# Fitting a nanobody to a DUF952 protein

A tryptophan on a helix, near a pair of leucines and a largely nonpolar strand, was the landmark of this binding site. The target was a DUF952 domain-containing protein from Parachlamydiaceae, and the binder was a nanobody. All structures and binding outcomes here were computed, and none was measured.

Target sequence: MREESACPAYLYKIVSPESWGESLLRNQFVPSAPDTDFIHLATAAQLPQIVQKFWSNQDHIILKLLSNKLTGRLVYEANPGGTNKYYHLYEGSIPLEAVVDITVHAISP

Starting nanobody: QVQLQESGGGSVQAGGSLTLSCAASGYTSNIIDMGWFRQAPGKENEGVAAIMVNGSFTTYADSVKGRFTISRDNAKDTVYLRMNSLKPEDTAIYYCASYKLKAGDLALVRYWGQGTQVTVSS

Modelled complex:
């Protein structure tokens, strides 16, 4: 029998300002292109590495999410081609009501 | 406990221009974005434009890009929607909205104004 680790109370999503704005206009989270099969989520400890690797010198917004308001199935597993594990959200969505904090990172204010 | 008051609606011929304004009052700290939505007769509510309070980031629906401009007063409590090259399909009630984070890990909340009518005649 396998036991799964308890899900963290907070998970994080990094989005572009354009994607965030579109989510507000539609009043629903708009997944990015890499989120086609599942939504990529991070823990707080993982954020610096993700920003450095994928968001260096790019405007971005970090959404803090209450994990218990997410819909679908959370799986803690490696990304395709990687070894580090991240939370992936399958068959679900991020309700805007799950957002409890927003941090804006602008390169050119 | 945020109140939004729109103004600037009216009637105009196709090709004309209007500027809508929305003044926010009450407890306006923690507003993160403001924007405009519209509802035409027989259609669902649709987002038109949004602006982040702390940045220069703006977003537009494809149907209005290049014709509409959202902007914000430096005083932070008023947003504008400048609408140029108006078409009959822009006829709708336009609603101001704000998104606010509540303290204590409460959810993101959207507040609405009362709406202002825009009518574009051919």
């Amino acid at each position: 029998m396998r036991e799964e680790s308890a899900c963290p109370a907070y998970l994080y999503k990094i989005v572009s300002p354009e994607s965030w704005g579109e989510s507000l206009l539609r009043n629903q989270f708009v997944p990015s292109a890499p989120d086609t099969d599942f939504i990529h989520l991070a823990t707080a400890a993982q954020l610096p590495q993700i920003v450095q690797k994928f968001w260096s010198n790019q405007d971005h917004i970090i959404l803090k999410l209450l994990s218990n308001k997410l819909t679908g199935r959370l799986v803690y597993e490696a990304n395709p081609g990687g070894t580090n594990k991240y939370y992936h959200l399958y068959e679900g969505s991020i309700p805007l009501e799950a957002v409890v904090d927003i941090t804006v990172h602008a390169i050119s204010p | 406990q945020v109140q939004l008051q729109e103004s600037g609606g009216g009637s105009v011929q196709a090709g004309g221009s209007l500027t809508l304004s929305c003044a926010a009052s009450g407890y306006t700290s923690n507003i993160i974005d403001m924007g405009w939505f519209r509802q035409a007769p027989g259609k669902e509510n649709e987002g038109v434009a949004a602006i982040m309070v702390n940045g220069s980031f703006t977003t537009y629906a494809d149907s209005v890009k290049g014709r509409f401009t959202i902007s914000r007063d430096n005083a932070k409590d008023t947003v504008y929607l400048r609408m140029n090259s108006l078409k009959p399909e822009d006829t709708a009630i336009y609603y101001c909205a704000s998104y606010k984070l509540k303290a204590g890990d409460l959810a993101l909340v959207r507040y609405w104004g009362q709406g202002t009518q825009v009518t574009v005649s051919s």

Numbering runs sequentially along each chain, without an antibody scheme. The landmark, target Trp20, initially met binder Asp33 in CDR1, Met52 in CDR2 and Leu108 in CDR3. Each mutant was built from and compared with the template, the best design up to that point.

## 1. Ile32 to Thr, Tyr99 to Trp

Mutating binder Ile32 to Thr and Tyr99 to Trp raised predicted affinity. The smaller threonine still rested against target Ile102. Tryptophan kept the contact with target Leu24 but gave up tyrosine's hydrogen bond to its backbone, while binder Leu108 gained packing against target Val99. The broad indole may have suited the leucine surface, though neither mutation was tested alone. This mutant became the template.

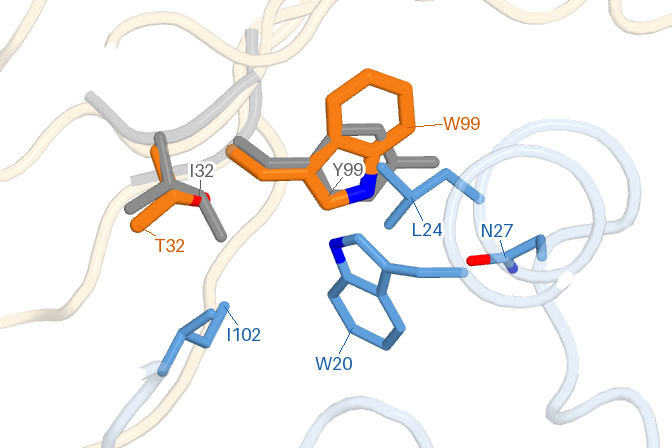
Binder Tyr99 to Trp and Ile32 to Thr, with old side chains gray, new ones orange, and target Trp20, Leu24, Asn27 and Ile102 blue. Dashes in these pictures mark polar contacts in a single prediction; the discussion ignores those that don't recur across predictions.

## 2. Asp33 to Tyr, Leu101 to Trp

With binder Asp33 to Tyr and Leu101 to Trp, the design ranked worse. Tyrosine replaced the hydrogen bond to target Trp20 with one to the backbone of target Pro17. Tryptophan spread beyond target Val100 and Asp101 onto Trp20, Val99 and Ile102. However, binder Met52 lost target Ile61, and binder Leu108 lost its packing against target Val99, so the rings may have crowded their neighbours. Neither was kept.

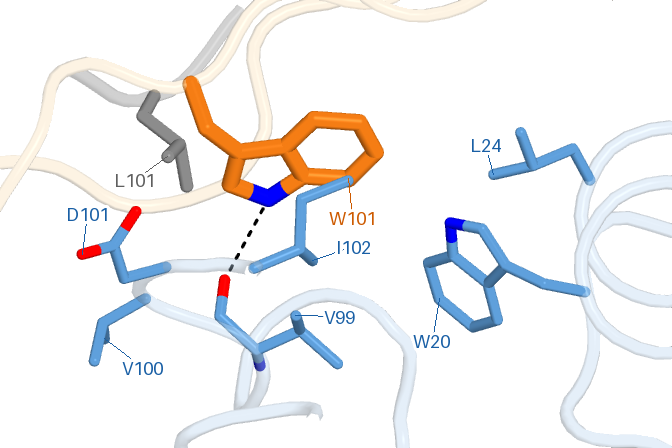
Binder Leu101 to Trp, with target Trp20, Leu24 and Val99 through Ile102.

## 3. Leu101 to Tyr, Leu108 to Asp

Binder Leu101 to Tyr and Leu108 to Asp brought a predicted loss. Leu108 had lain against target Trp20 and shared a backbone hydrogen bond with target Val99, whereas aspartate made no lasting contact. Although the tyrosine reached both target residues, the nanobody shifted position. A carboxylate is costly to strip of water and probably suited this nonpolar spot poorly. The template stood.

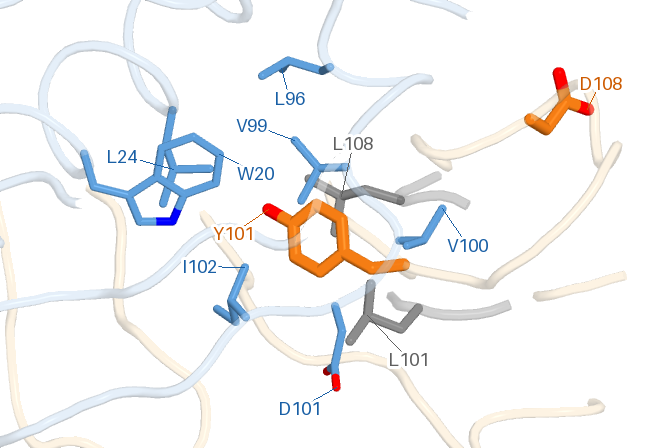
Binder Leu101 to Tyr and Leu108 to Asp, with target Trp20, Leu24, Leu96 and Val99 through Ile102.

## 4. Asp33 to Ser, Leu108 to Glu

After binder Asp33 to Ser and Leu108 to Glu, predicted affinity fell, and the pair was dropped. Serine lost the hydrogen bond to target Trp20 and only grazed target Leu24. Glutamate, despite being longer than aspartate, also found no stable partner. Both acids at binder position 108 thus removed a backbone hydrogen bond along with the packing, suggesting that the leucine helped hold its own main chain in place.

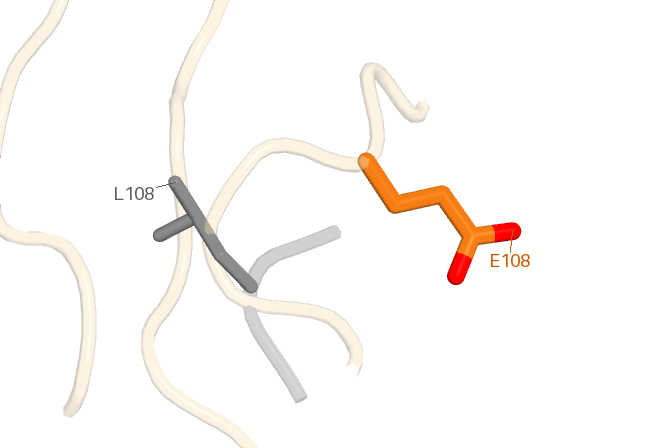
Binder Leu108 to Glu, with the old binder overlaid on the new pose and no target residue near enough to draw.

## 5. Asn54 to Glu, Ala107 to Pro

Binder Asn54 to Glu and Ala107 to Pro were together expected to enhance affinity. Both old residues had only brushed the surface. Glutamate now lay against target Val104 and proline against target Glu97. Elsewhere, binder Asp105 gained a salt bridge to target Lys64, and binder Leu101 reached target Ile102. Proline restricts the backbone and may have organized CDR3, while glutamate offered more reach, but their contributions were not separated. Both entered the template.

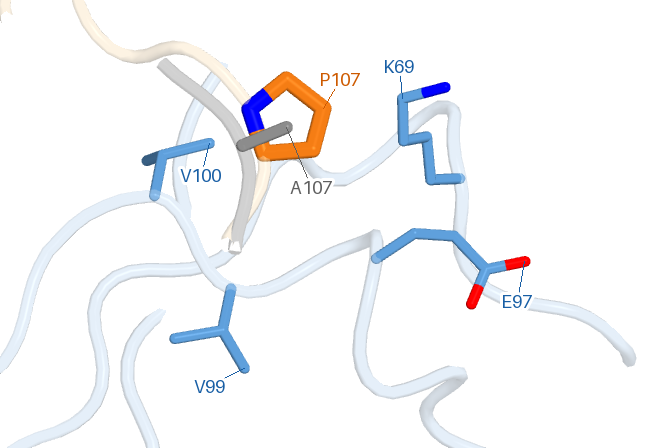
Binder Ala107 to Pro, with target Lys69, Glu97, Val99 and Val100.

## 6. Phe57 to Met, Asp105 to Ile

The mutant carrying binder Phe57 to Met and Asp105 to Ile ranked worse and was set aside. Methionine kept target Pro17 but lost target Asp59 and Ala106. Isoleucine still touched target Tyr10, yet gave up the hydrogen bond to it, the salt bridge to target Lys64 and the contact with target Val100. A nonpolar side chain plausibly served the hydroxyl and amine here poorly.

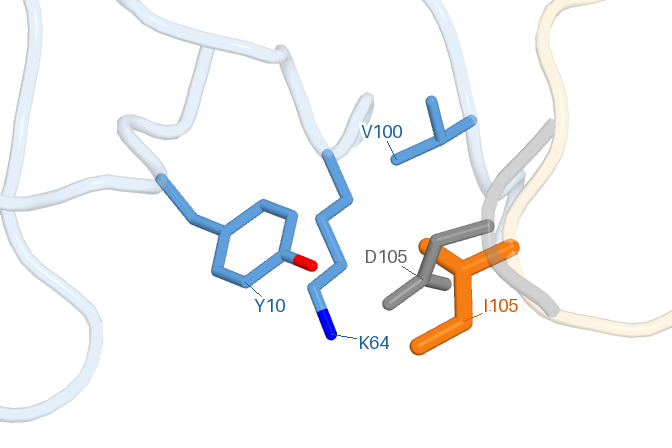
Binder Asp105 to Ile, with target Tyr10, Lys64 and Val100.

## 7. Phe57 to Ser, Asp105 to Asn

Binder Phe57 to Ser and Asp105 to Asn left predicted affinity about level, so the template stayed. Serine merely skimmed target Pro17 and Glu18, which suggested that the ring was dispensable. Asparagine formed hydrogen bonds with target Tyr10 and Lys64 and remained against Val100. A neutral amide could apparently stand in for the charge.

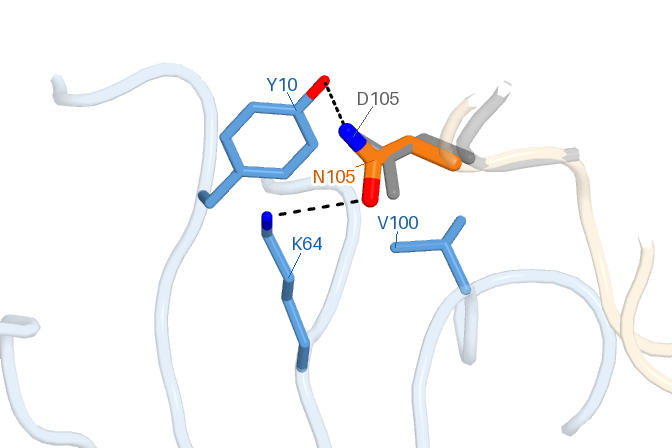
Binder Asp105 to Asn, with target Tyr10, Lys64 and Val100.

## 8. Asp33 to Phe, Met52 to Tyr

Changing binder Asp33 to Phe and Met52 to Tyr made little difference to the ranking. Phenylalanine traded a hydrogen bond for packing across target Trp20, Leu24, Ile61 and Ile102. Tyrosine kept only target Val104, leaving Trp20 and Ile61. One ring may have covered what the other vacated, and neither was adopted.

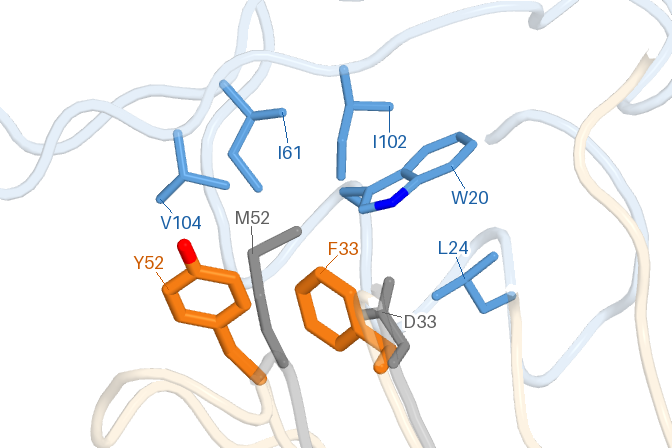
Binder Asp33 to Phe and Met52 to Tyr, with target Trp20, Leu24, Ile61, Ile102 and Val104.

## 9. Thr32 to Glu, Leu106 to Phe

Binder Thr32 to Glu with Leu106 to Phe was expected to reduce affinity and was discarded. Glutamate touched target Ile102 as threonine had, and phenylalanine, like leucine, scarcely met target Val99 and Val100. Binder Thr59 lost target Glu22, but the contacts did not clearly explain the result.

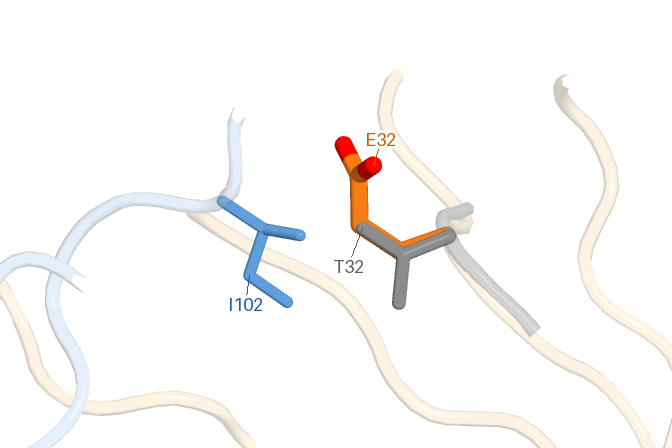
Binder Thr32 to Glu beside target Ile102.

## 10. Phe57 to Tyr, Asp105 to Tyr

With binder Phe57 to Tyr and Asp105 to Tyr, predicted affinity held roughly steady. Binder Tyr57 added a hydrogen bond to target Asp59 but lost target Ala106. Binder Tyr105 gave up aspartate's polar bonds and lay against target Lys64, Val100 and Asp101, so packing may have compensated. The template was retained.

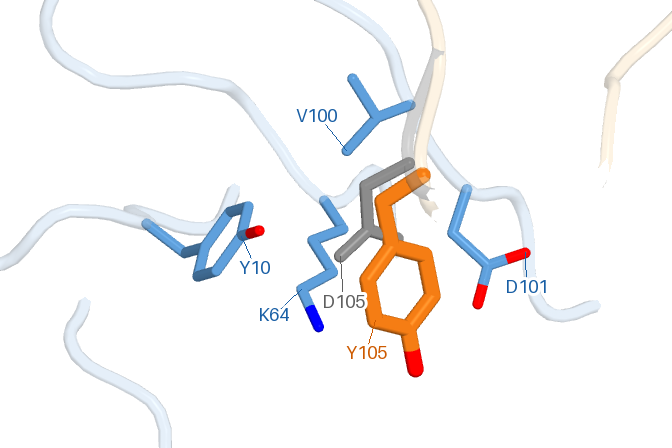
Binder Asp105 to Tyr, with target Tyr10, Lys64, Val100 and Asp101.

## 11. Trp99 to Phe, Asp105 to Asn

Binder Trp99 to Phe plus Asp105 to Asn ranked about the same and was not carried forward. The smaller ring still covered target Leu24, and asparagine again bonded to target Tyr10 and Lys64. Binder Gly47 gained a backbone hydrogen bond with target Leu25. Each replacement seemed to preserve its predecessor's role.

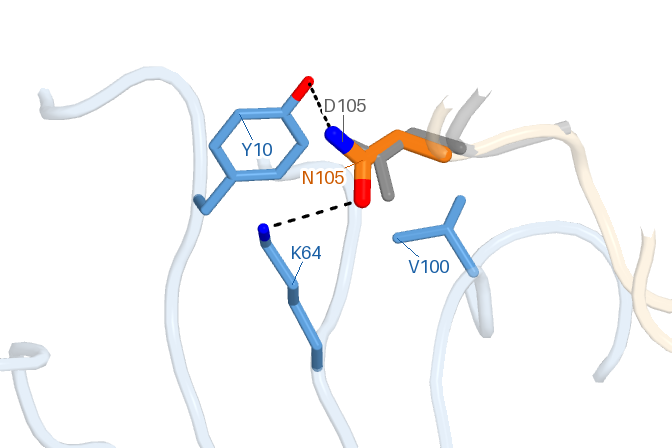
Binder Asp105 to Asn beside target Tyr10, Lys64 and Val100.

## 12. Trp99 to Asp, Leu101 to Val

Binder Trp99 to Asp and Leu101 to Val gave no clear predicted gain or loss, leaving the template in place. Aspartate hardly reached target Leu24, and valine kept only target Val100. Meanwhile, binder Arg110 bonded to the backbone of target Leu24, and binder Leu108 regained packing against target Val99. These additions may have offset the losses, and a ring at binder position 99 did not appear essential.

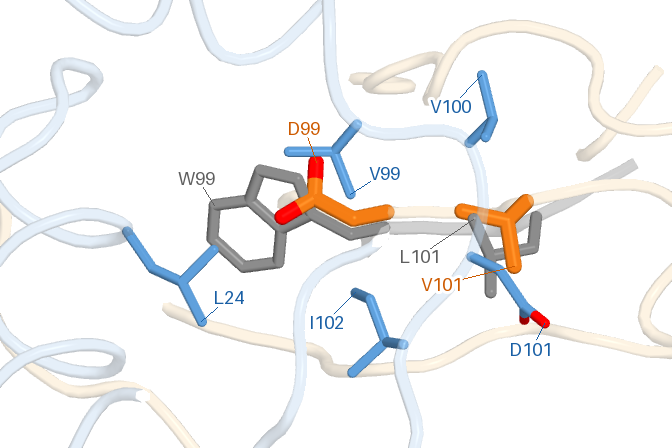
Binder Leu101 to Val and Trp99 to Asp, with target Leu24 and Val99 through Ile102.

## 13. Asp33 to Thr, Phe57 to Tyr

After binder Asp33 to Thr and Phe57 to Tyr, the ranking was essentially unchanged, and the template remained. Threonine stayed against target Leu24 without bonding to target Trp20, while tyrosine again bonded to target Asp59. As in mutant 8, the hydrogen bond to the landmark tryptophan looked replaceable.

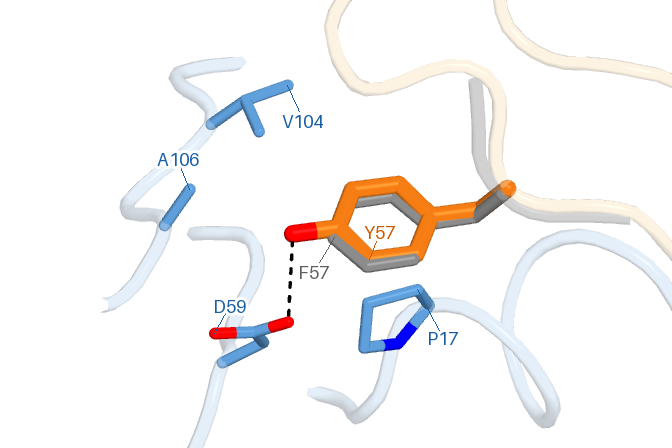
Binder Phe57 to Tyr, with target Pro17, Asp59, Val104 and Ala106.

## 14. Met52 to Ile, Leu106 to Pro

Binder Met52 to Ile and Leu106 to Pro scarcely moved predicted affinity. Isoleucine preserved the nonpolar contact with target Trp20 and Ile61, exchanging Val104 for Pro17. The new proline met target Glu97, while binder Asp105 left target Tyr10 and gained a salt bridge to target Lys69. These exchanges apparently balanced, and neither mutation was kept.

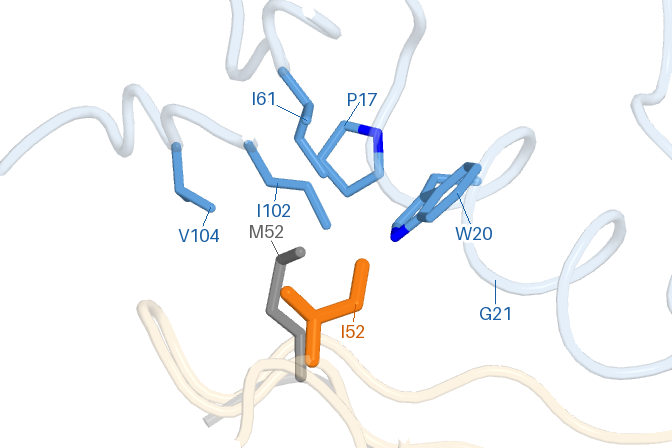
Binder Met52 to Ile, with target Pro17, Trp20, Gly21, Ile61, Ile102 and Val104.

## 15. Phe57 to Gly, Leu101 to Phe

With binder Phe57 to Gly and Leu101 to Phe, predicted affinity fell, so the template stood. Glycine retained only a faint touch on target Pro17. Phenylalanine added target Val99, but binder Asp105 lost its salt bridge to target Lys64 and its contact with Val100. The ring may have disturbed CDR3, or glycine may have loosened CDR2.

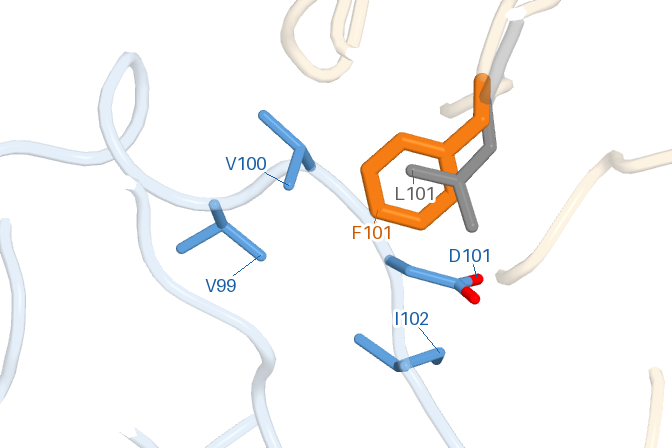
Binder Leu101 to Phe, with target Val99, Val100, Asp101 and Ile102.

## 16. Asp105 to Thr, Leu108 to Trp

Binder Asp105 to Thr and Leu108 to Trp produced a predicted loss and were not retained. Threonine kept only packing against target Tyr10. Tryptophan preserved the backbone bond to target Val99 and spread over target Trp20, Leu24, Leu96 and Ile102, but binder Asp33 lost its hydrogen bond and binder Leu101 left target Val100. Crowding by the indole, the loss of aspartate's contacts, or both could have been responsible.

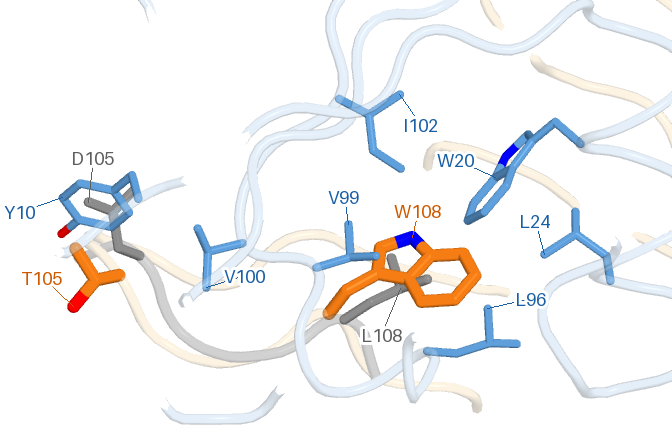
Binder Leu108 to Trp and Asp105 to Thr, with target Tyr10, Trp20, Leu24, Leu96, Val99, Val100 and Ile102.

## The final design and what the target favored

Mutant 5 was the best overall, carrying binder Ile32 to Thr, Asn54 to Glu, Tyr99 to Trp and Ala107 to Pro. It ranked far better than the start, and its interface was predicted with confidence.

Final nanobody: QVQLQESGGGSVQAGGSLTLSCAASGYTSNITDMGWFRQAPGKENEGVAAIMVEGSFTTYADSVKGRFTISRDNAKDTVYLRMNSLKPEDTAIYYCASWKLKAGDLPLVRYWGQGTQVTVSS

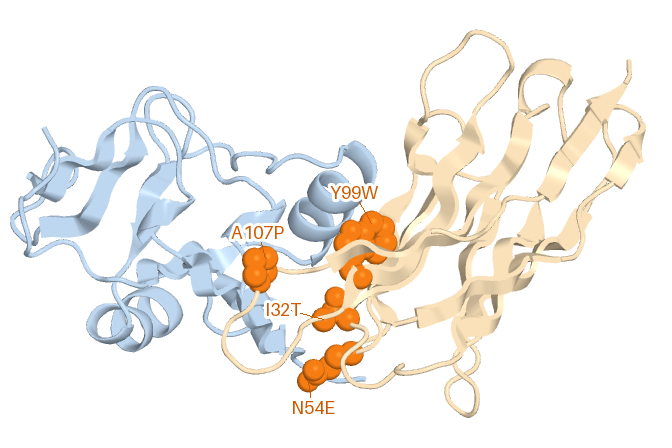
The final complex, with the target pale blue, the binder pale orange and side chains that differ from the start as orange spheres.

Because mutations came in pairs, preferences at single positions remain inferences. The predictions favored moderately sized aliphatic side chains around target Trp20 and the nearby strand: leucine at binder position 108, with its backbone bond to target Val99, leucine or valine at 101, and methionine or isoleucine at 52. At binder position 105 they favored a residue that reached both target Lys64 and Val100, as aspartate, asparagine and tyrosine did.

The predicted gains came from binder Thr32 with Trp99, facing target Ile102 and Leu24, and from binder Glu54 with Pro107, facing target Val104 and Glu97. Binder positions 33, 57 and 99 each accepted quite different side chains.

On the binder, the predictions argued against acids at 108 and aromatic rings at 101. With less evidence, they also disfavored isoleucine or threonine at 105, tryptophan at 108, and Glu32 paired with Phe106. Overall, they favored side chains that fitted beside their neighbours over larger ones that simply touched more of the target.